# Changing a nanobody against a ribosome-associated heat shock protein

Target sequence: MRLDRLLVYLRLARTRSRACAFIEEGHIRLNGRHVRRAKEEIGIGDILVLPWGDGVRIIEILSLPDRRGPPGMARSHYRELDRSAQSAIAPNQTDD

Starting nanobody (VHH) sequence: QVQLVESGGGSVQPGESLRLSCQASGRGVSILRTAWYRQAPGKQRELVARITISDITKYGDSAWGRFTISRDNTRNTVYLQMTSLNVEDTAVYYCNGEAYDERERYGWVSYWGRGTQVTVSS

Computed backbone of the complex, before any changes:
């Protein structure tokens, strides 16, 4: 699925034109690499890092939307991942 | 800094099974994707299996139908269950973890274990 359409359908951009501008700034990461092309292909299990406010949002694509639905439907297609160690598979390290 | 430690490798006969483990340790980062890669002598490293923090899986062509990747968050471990092993599965198996760490210069960080040897021979 095209990244520009995905951002609109997930309600992460209001319009296709704004989605394209956001992508072309070159600050979005897909699975660790920077992307600049609005037609970039996105699939299930891909991880996006999006500039957002003073930081980033990290989202994993759980399913591909077929339309721009209501906000609850849009949020069902992705999982927001925690930027902190508290959600990692790594243990809370104490001196062992 | 995160450290990945593989275990469970060894020598087995064709048709047998092994379970590889990758245990993550360290502070300050979330591992978003964990993968098993393998490399046989003289060949390129290839993806065997990958699992995300939401348990979405992907398998390489050589692993499909025979191997299963899984997570156990209570043990901070990712497993690769390998069944129906054959000689072509002989390789060093590497654990790879990918994370976003806002404290790192580049943000996205990739961690690699040292590898564990799997040898399948009659």

The target was a Sphingomonadales ribosome-associated heat shock protein implicated in recycling the 50S subunit, or possibly one domain of it. The site combined hydrophobic strand residues (Ile47, Val49, Val56, Ile58) with charged ones (Glu60, Arg79) and loop residues such as Arg29, Asn31 and Leu81. All structures and outcomes came from computational comparisons of predicted complexes, and none was measured. Each variant was built on the running best, initially the starting nanobody, and judged against it.

## G26D/W108N

The backbone of binder Gly26 in CDR1 hydrogen-bonded to target Gln93, while Trp108 in CDR3 lay against target Asn31, Gly32, Ile47 and Val49. G26D/W108N was predicted to be strongly deleterious. No reliable complex emerged, plausibly because asparagine could not cover the indole's hydrophobic footprint, though G26D may have contributed.

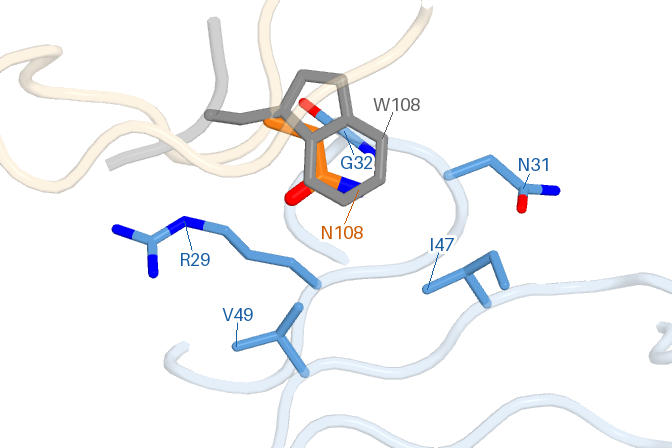
W108N beside target Asn31, Ile47 and Val49, with the old side chain gray, the new one orange and target residues blue. These views use one predicted model apiece and draw its polar contacts as dashes; some don't hold up in repeat predictions, and the text doesn't count them.

## T52R/Y106F

Binder Thr52 in CDR2 touched and hydrogen-bonded to target Glu60, and Tyr106 in CDR3 bonded through its backbone to target Arg29. With T52R/Y106F, predicted affinity decreased sharply, and the binder's placement became uncertain. Phenylalanine retains the backbone groups, so crowding by the long arginine seemed the likelier cause.

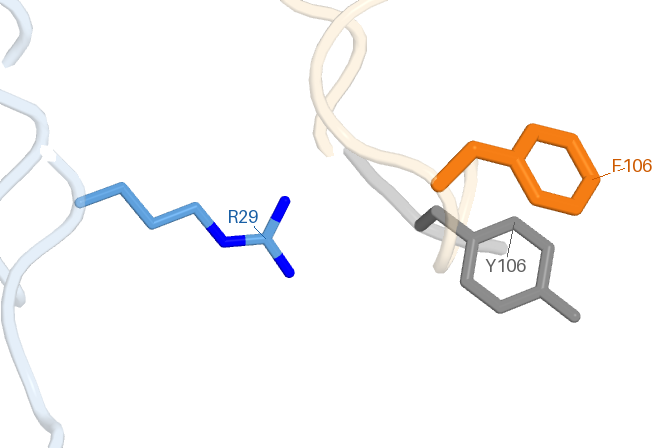
Y106F beside target Arg29.

## G28P

Binder Gly28 in CDR1 only grazed target Ala85. G28P was computed to be highly unfavorable, leaving no dependable model of the complex. So faint a contact could not explain this; proline may have forbidden a loop shape that glycine allowed.

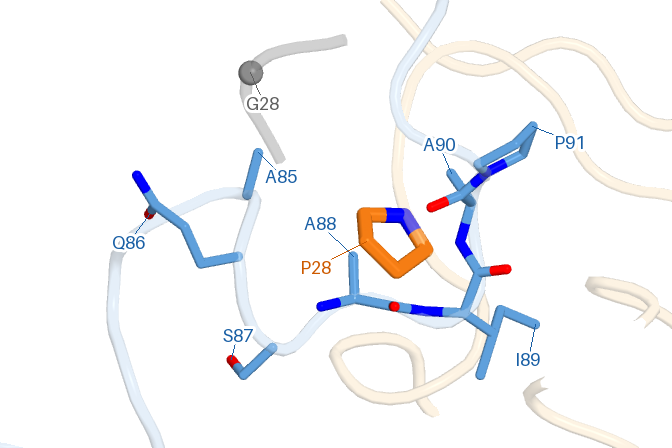
G28P, overlaid on the earlier pose, near target Ala85 to Pro91.

## S30L/I53P

Binder Ser30 in CDR1 brushed target Ser84, Ala85, Ser87 and Ala88. In CDR2, Ile53 rested on target Leu81 and made a backbone hydrogen bond to target Arg79. S30L/I53P was predicted to strengthen binding and became the running best.

Pro53 kept both contacts, and Leu30 lightly met target Leu81 and Asp82. Binder Leu32 gained contact with target Ile58, Thr52 with target Gly45, and the Ser54 backbone bonded to target Glu60. Proline may have settled CDR2 against the strands, although neither change was tested alone.

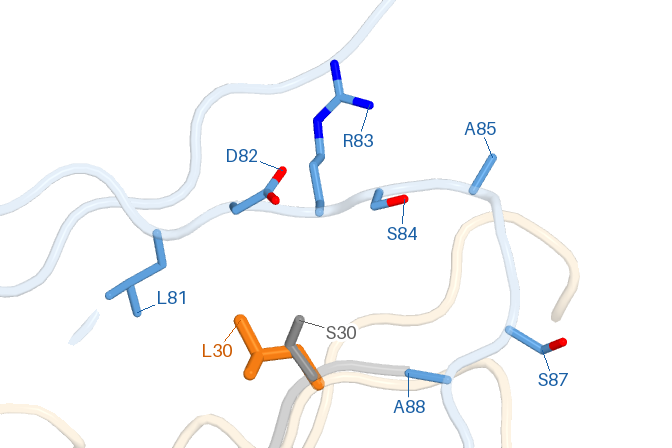
S30L near target Leu81, Asp82 and Ser84.

## G26L/R33L

In CDR1, binder Gly26 now lacked a consistent partner, while Arg33 touched target Asn31 and Ile47, hydrogen-bonding to the former. G26L/R33L was predicted to be neutral and was not kept.

In a shifted pose, Leu26 met target Ser87 and Ile89, and binder Arg71 also reached Ile89. Leu33 preserved the packing without the hydrogen bond, so that bond was perhaps dispensable, or offset by the new contacts.

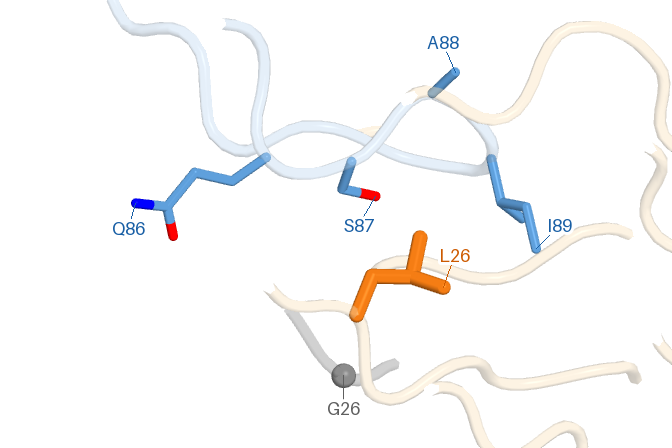
G26L near target Ser87 and Ile89.

## L30R/Y100R

Binder Leu30 skimmed target Leu81 and Asp82, and Tyr100 in CDR3 covered target Val49, Val56 and Ile58. L30R/Y100R was predicted to weaken binding.

The binder shifted, Arg30 formed a salt bridge with target Asp82, and binder Arg105 bonded to the backbone of target Gly53 and Gly55. However, Arg100 missed target Val56, and binder Leu32 and Glu102 lost their packing against target Ile58 and Arg83, respectively. The polar gains apparently did not repay the lost packing.

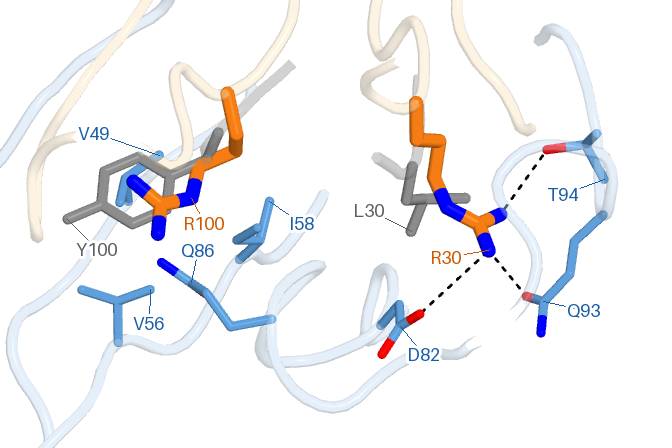
L30R/Y100R with target Val49, Val56, Ile58 and Asp82.

## R33E/S54K

Binder Arg33 contacted target Asn31 and Ile47, while Ser54 in CDR2 hydrogen-bonded to target Glu60 and Arg79. R33E/S54K brought a large decrease in predicted affinity, and the binder could not be placed reliably. Lysine probably fitted poorly into the hydroxyl's place beside a positive arginine, but the charge reversal at position 33 could also have mattered.

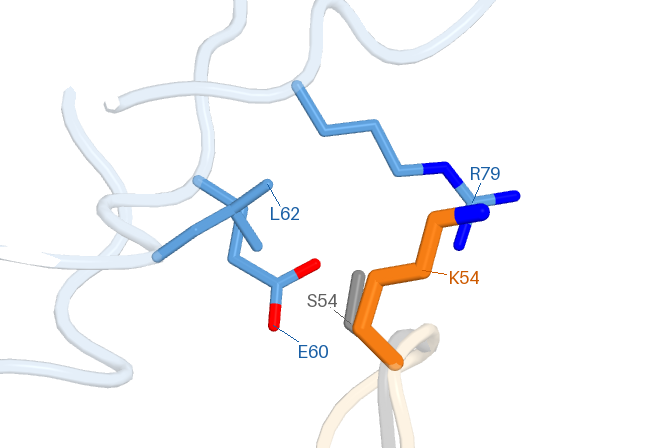
S54K, overlaid on the earlier pose, with target Glu60, Leu62 and Arg79.

## R27Y/T52S

Binder Arg27 in CDR1 had no stable contact, whereas Thr52 sat against target Gly45 and bonded to target Glu60. R27Y/T52S was computed to be unfavorable. Tyr27 scarcely reached target Gln93, and Ser52 kept the hydrogen bond but lost the Gly45 contact, suggesting a role for threonine's methyl group.

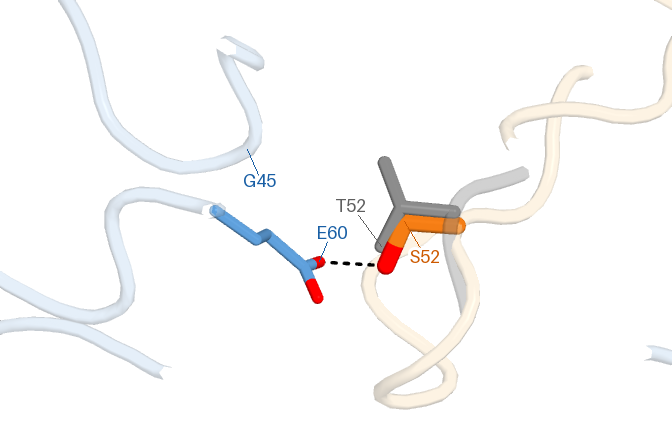
T52S with target Gly45 and Glu60.

## L32Y

Binder Leu32 in CDR1 nestled against target Ile47 and Ile58. L32Y was predicted to be deleterious. Tyrosine kept target Ile58, added Leu81 and bonded to the Asp82 backbone, but left Ile47. The larger, more polar ring may have fitted this surface less well despite its extra hydrogen bond.

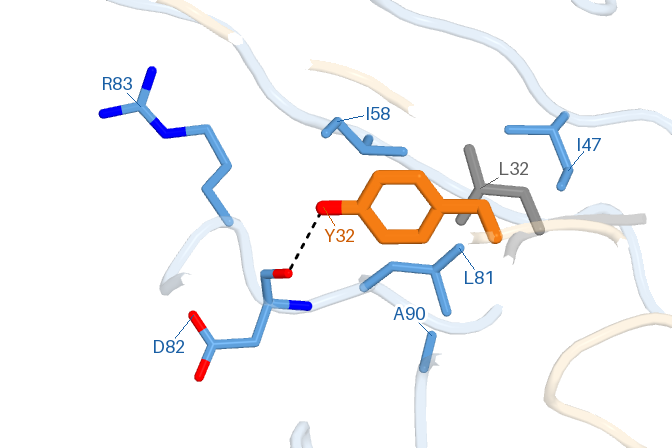
L32Y among target Ile47, Ile58, Leu81 and Asp82.

## T52R/S54I

Binder Thr52 and Ser54 both hydrogen-bonded to target Glu60, and also engaged target Gly45 and Arg79, respectively. T52R/S54I was predicted to weaken binding greatly. No trustworthy pose remained, probably because two small hydroxyl-bearing residues had become bulky ones. Offering the glutamate a positive charge was not enough.

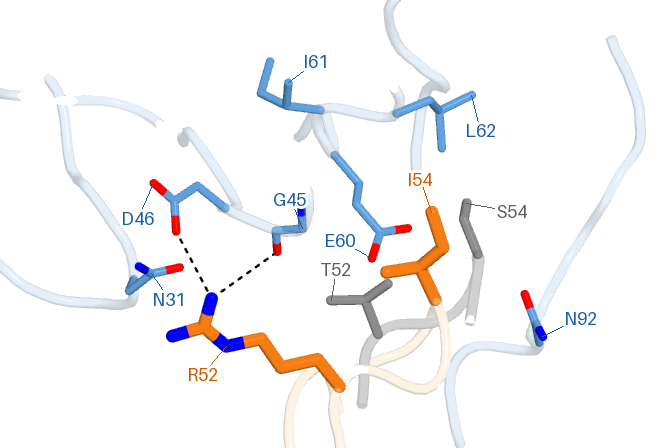
T52R/S54I near target Gly45, Glu60 and Leu62.

## Y100W

Binder Tyr100 lay across target Val49, Val56 and Ile58. Predicted affinity increased with Y100W, which joined S30L/I53P in the running best. Tryptophan touched the same residues, although binder Leu32 lost contact with target Ile58. The broader indole likely covered this hydrophobic patch more fully.

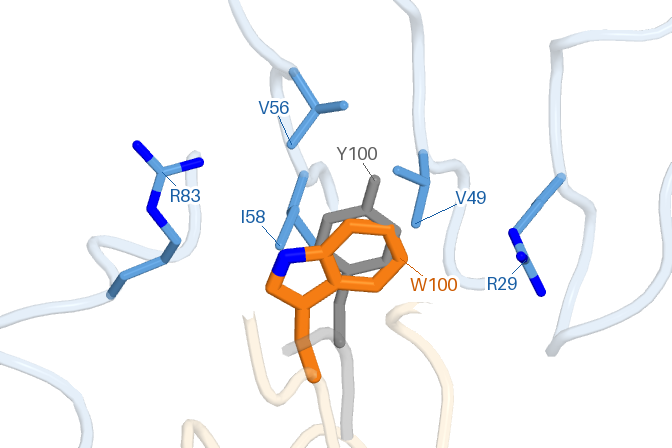
Y100W with target Val49, Val56 and Ile58.

## W100R

Binder Trp100 now occupied that patch, and W100R was computed to be unfavorable. Arginine retained only target Ile58. Binder Arg105 again bonded to the backbone of target Gly53 and Gly55, and Tyr106 met target His27, but these contacts seemingly could not replace a ring over the valines.

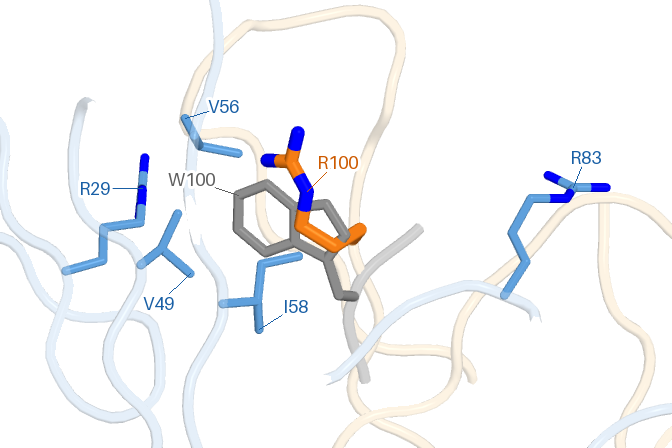
W100R with target Val49, Val56 and Ile58.

## L30R/P53S

Binder Leu30 by now leaned on target Leu81 and Asp82, while Pro53 touched target Leu81 and bonded to Arg79. L30R/P53S was predicted to be severely deleterious.

Arg30 made only glancing contacts. Ser53 kept the backbone bond but lost target Leu81, and binder Ser54 lost its backbone bond to target Glu60. Uncovering Leu81 and loosening CDR2 were both plausible causes.

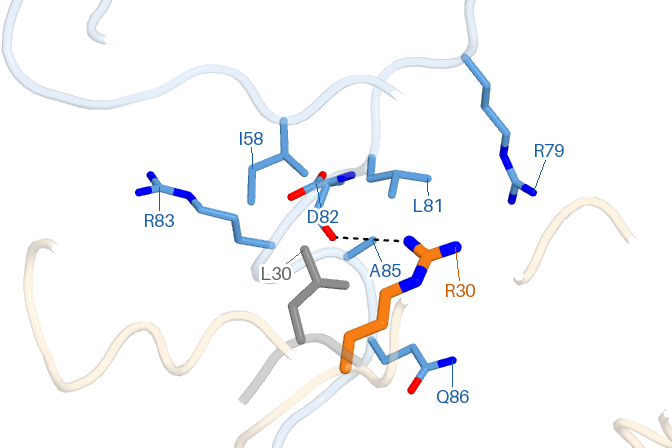
L30R near target Leu81, Asp82 and Ala85.

## R33T/Y106G

Binder Arg33 touched and hydrogen-bonded to target Asn31, and the Tyr106 backbone bonded to target Arg29. R33T/Y106G was predicted to be beneficial, and both changes entered the running best.

Thr33 rested on target Ile47, and Gly106 kept the backbone bond. Binder Arg50 in CDR2 gained hydrogen bonds to target Asn31 and the Gly45 backbone. A shorter residue at position 33 may have made room for it, though the two changes were not separated.

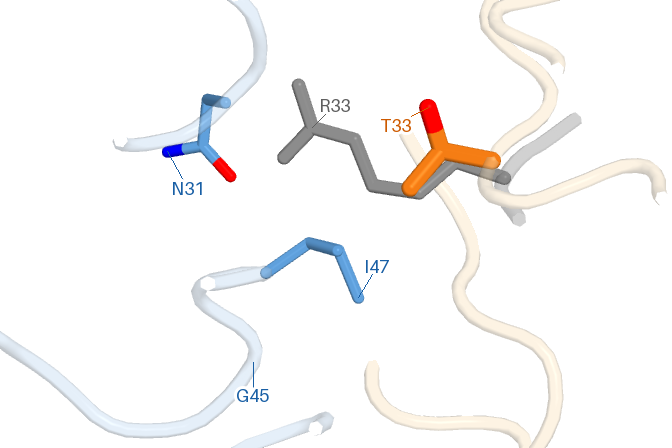
R33T with target Asn31, Gly45 and Ile47.

## R27Q/S54W

Binder Arg27 just reached target Asp95, while Ser54 held its hydrogen bonds to target Glu60 and Arg79. Predicted affinity decreased steeply with R27Q/S54W, and no credible arrangement was found. As in the other paired changes involving Ser54, added bulk and a missing hydroxyl were the likely problems.

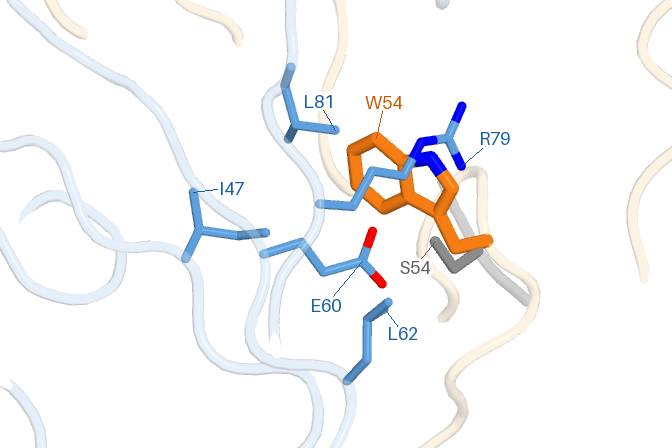
S54W, overlaid on the earlier pose, near target Glu60 and Arg79.

## T52P

Binder Thr52 fitted against target Gly45 and Glu60, hydrogen-bonding to the latter. T52P was computed to be very unfavorable and left the pose uncertain. Proline removed the hydroxyl and, next to binder Pro53, may have distorted CDR2.

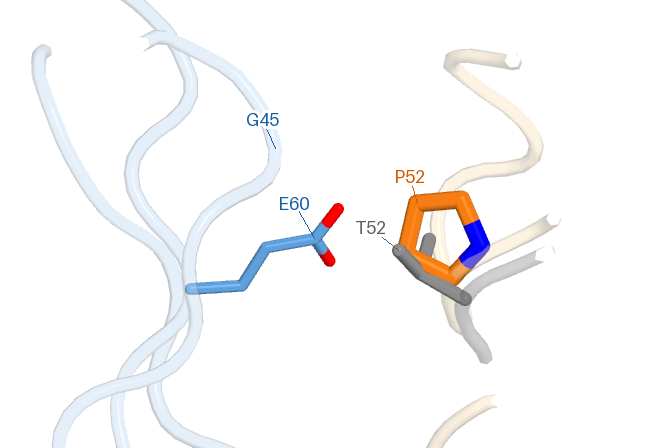
T52P with target Gly45 and Glu60.

## I31V/T52V

Binder Ile31 in CDR1 grazed target Gln86, and Thr52 still engaged target Gly45 and Glu60. I31V/T52V was predicted to weaken binding drastically.

Val31 met target Ile89, and binder Asn76 met target Ala90. Val52 kept threonine's packing without its hydrogen bond, and binder Ser54 lost its bond to target Arg79. Because valine nearly matches threonine in shape, this pointed to the hydroxyl, although I31V could not be excluded.

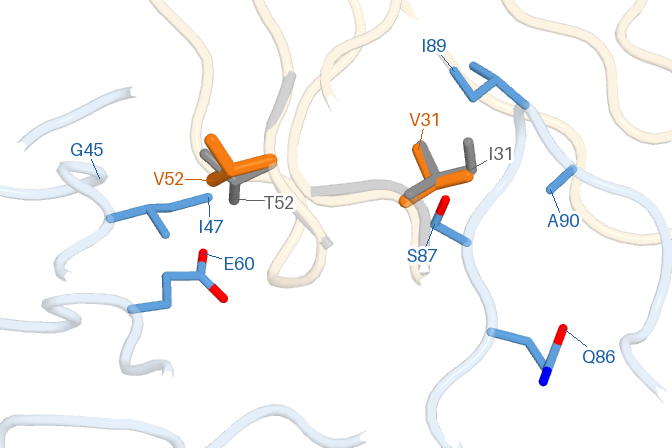
I31V/T52V with target Gly45, Glu60, Gln86 and Ile89.

## The resulting design

The overall best carried S30L/R33T/I53P/Y100W/Y106G. Its interface was modelled confidently and computed to be far more favorable than the starting one.

Final sequence: QVQLVESGGGSVQPGESLRLSCQASGRGVLILTTAWYRQAPGKQRELVARITPSDITKYGDSAWGRFTISRDNTRNTVYLQMTSLNVEDTAVYYCNGEAWDERERGGWVSYWGRGTQVTVSS

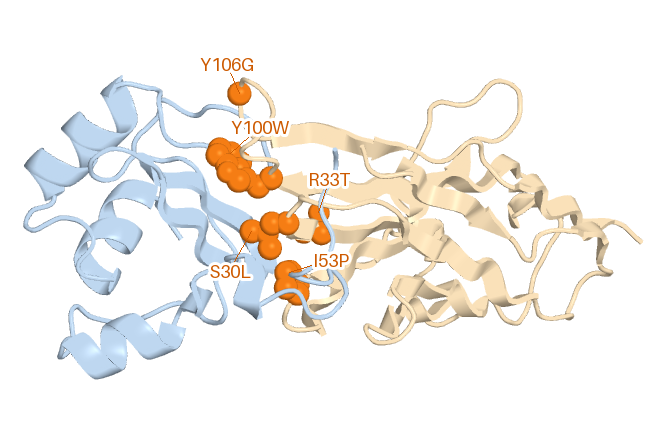
The whole final complex, with the target pale blue, the binder pale orange and side chains that differ from the start as orange spheres.

## What this target wanted from a binder

The predictions favored small hydroxyl side chains at binder positions 52 and 54, threonine and serine, facing target Glu60 and Arg79. They also favored hydrophobic cover: a large aromatic at binder position 100 over target Val49, Val56 and Ile58, binder Trp108 over target Ile47 and Val49, and binder Leu30 and Pro53 around target Leu81. A compact binder Thr33 accompanied Arg50's bond to target Asn31, while binder position 106 needed no side chain to reach target Arg29.

The predictions disfavored bulk or hydroxyl loss at binder positions 52 and 54, arginine at 30 or 100, tyrosine at 32, and proline at 28 or 52. Several of these preferences, including those at 30, 53, 54 and 108, rested only on paired changes. Overall, the models favored preserving the CDR2 hydrogen bonds and hydrophobic packing over trading them for new polar contacts.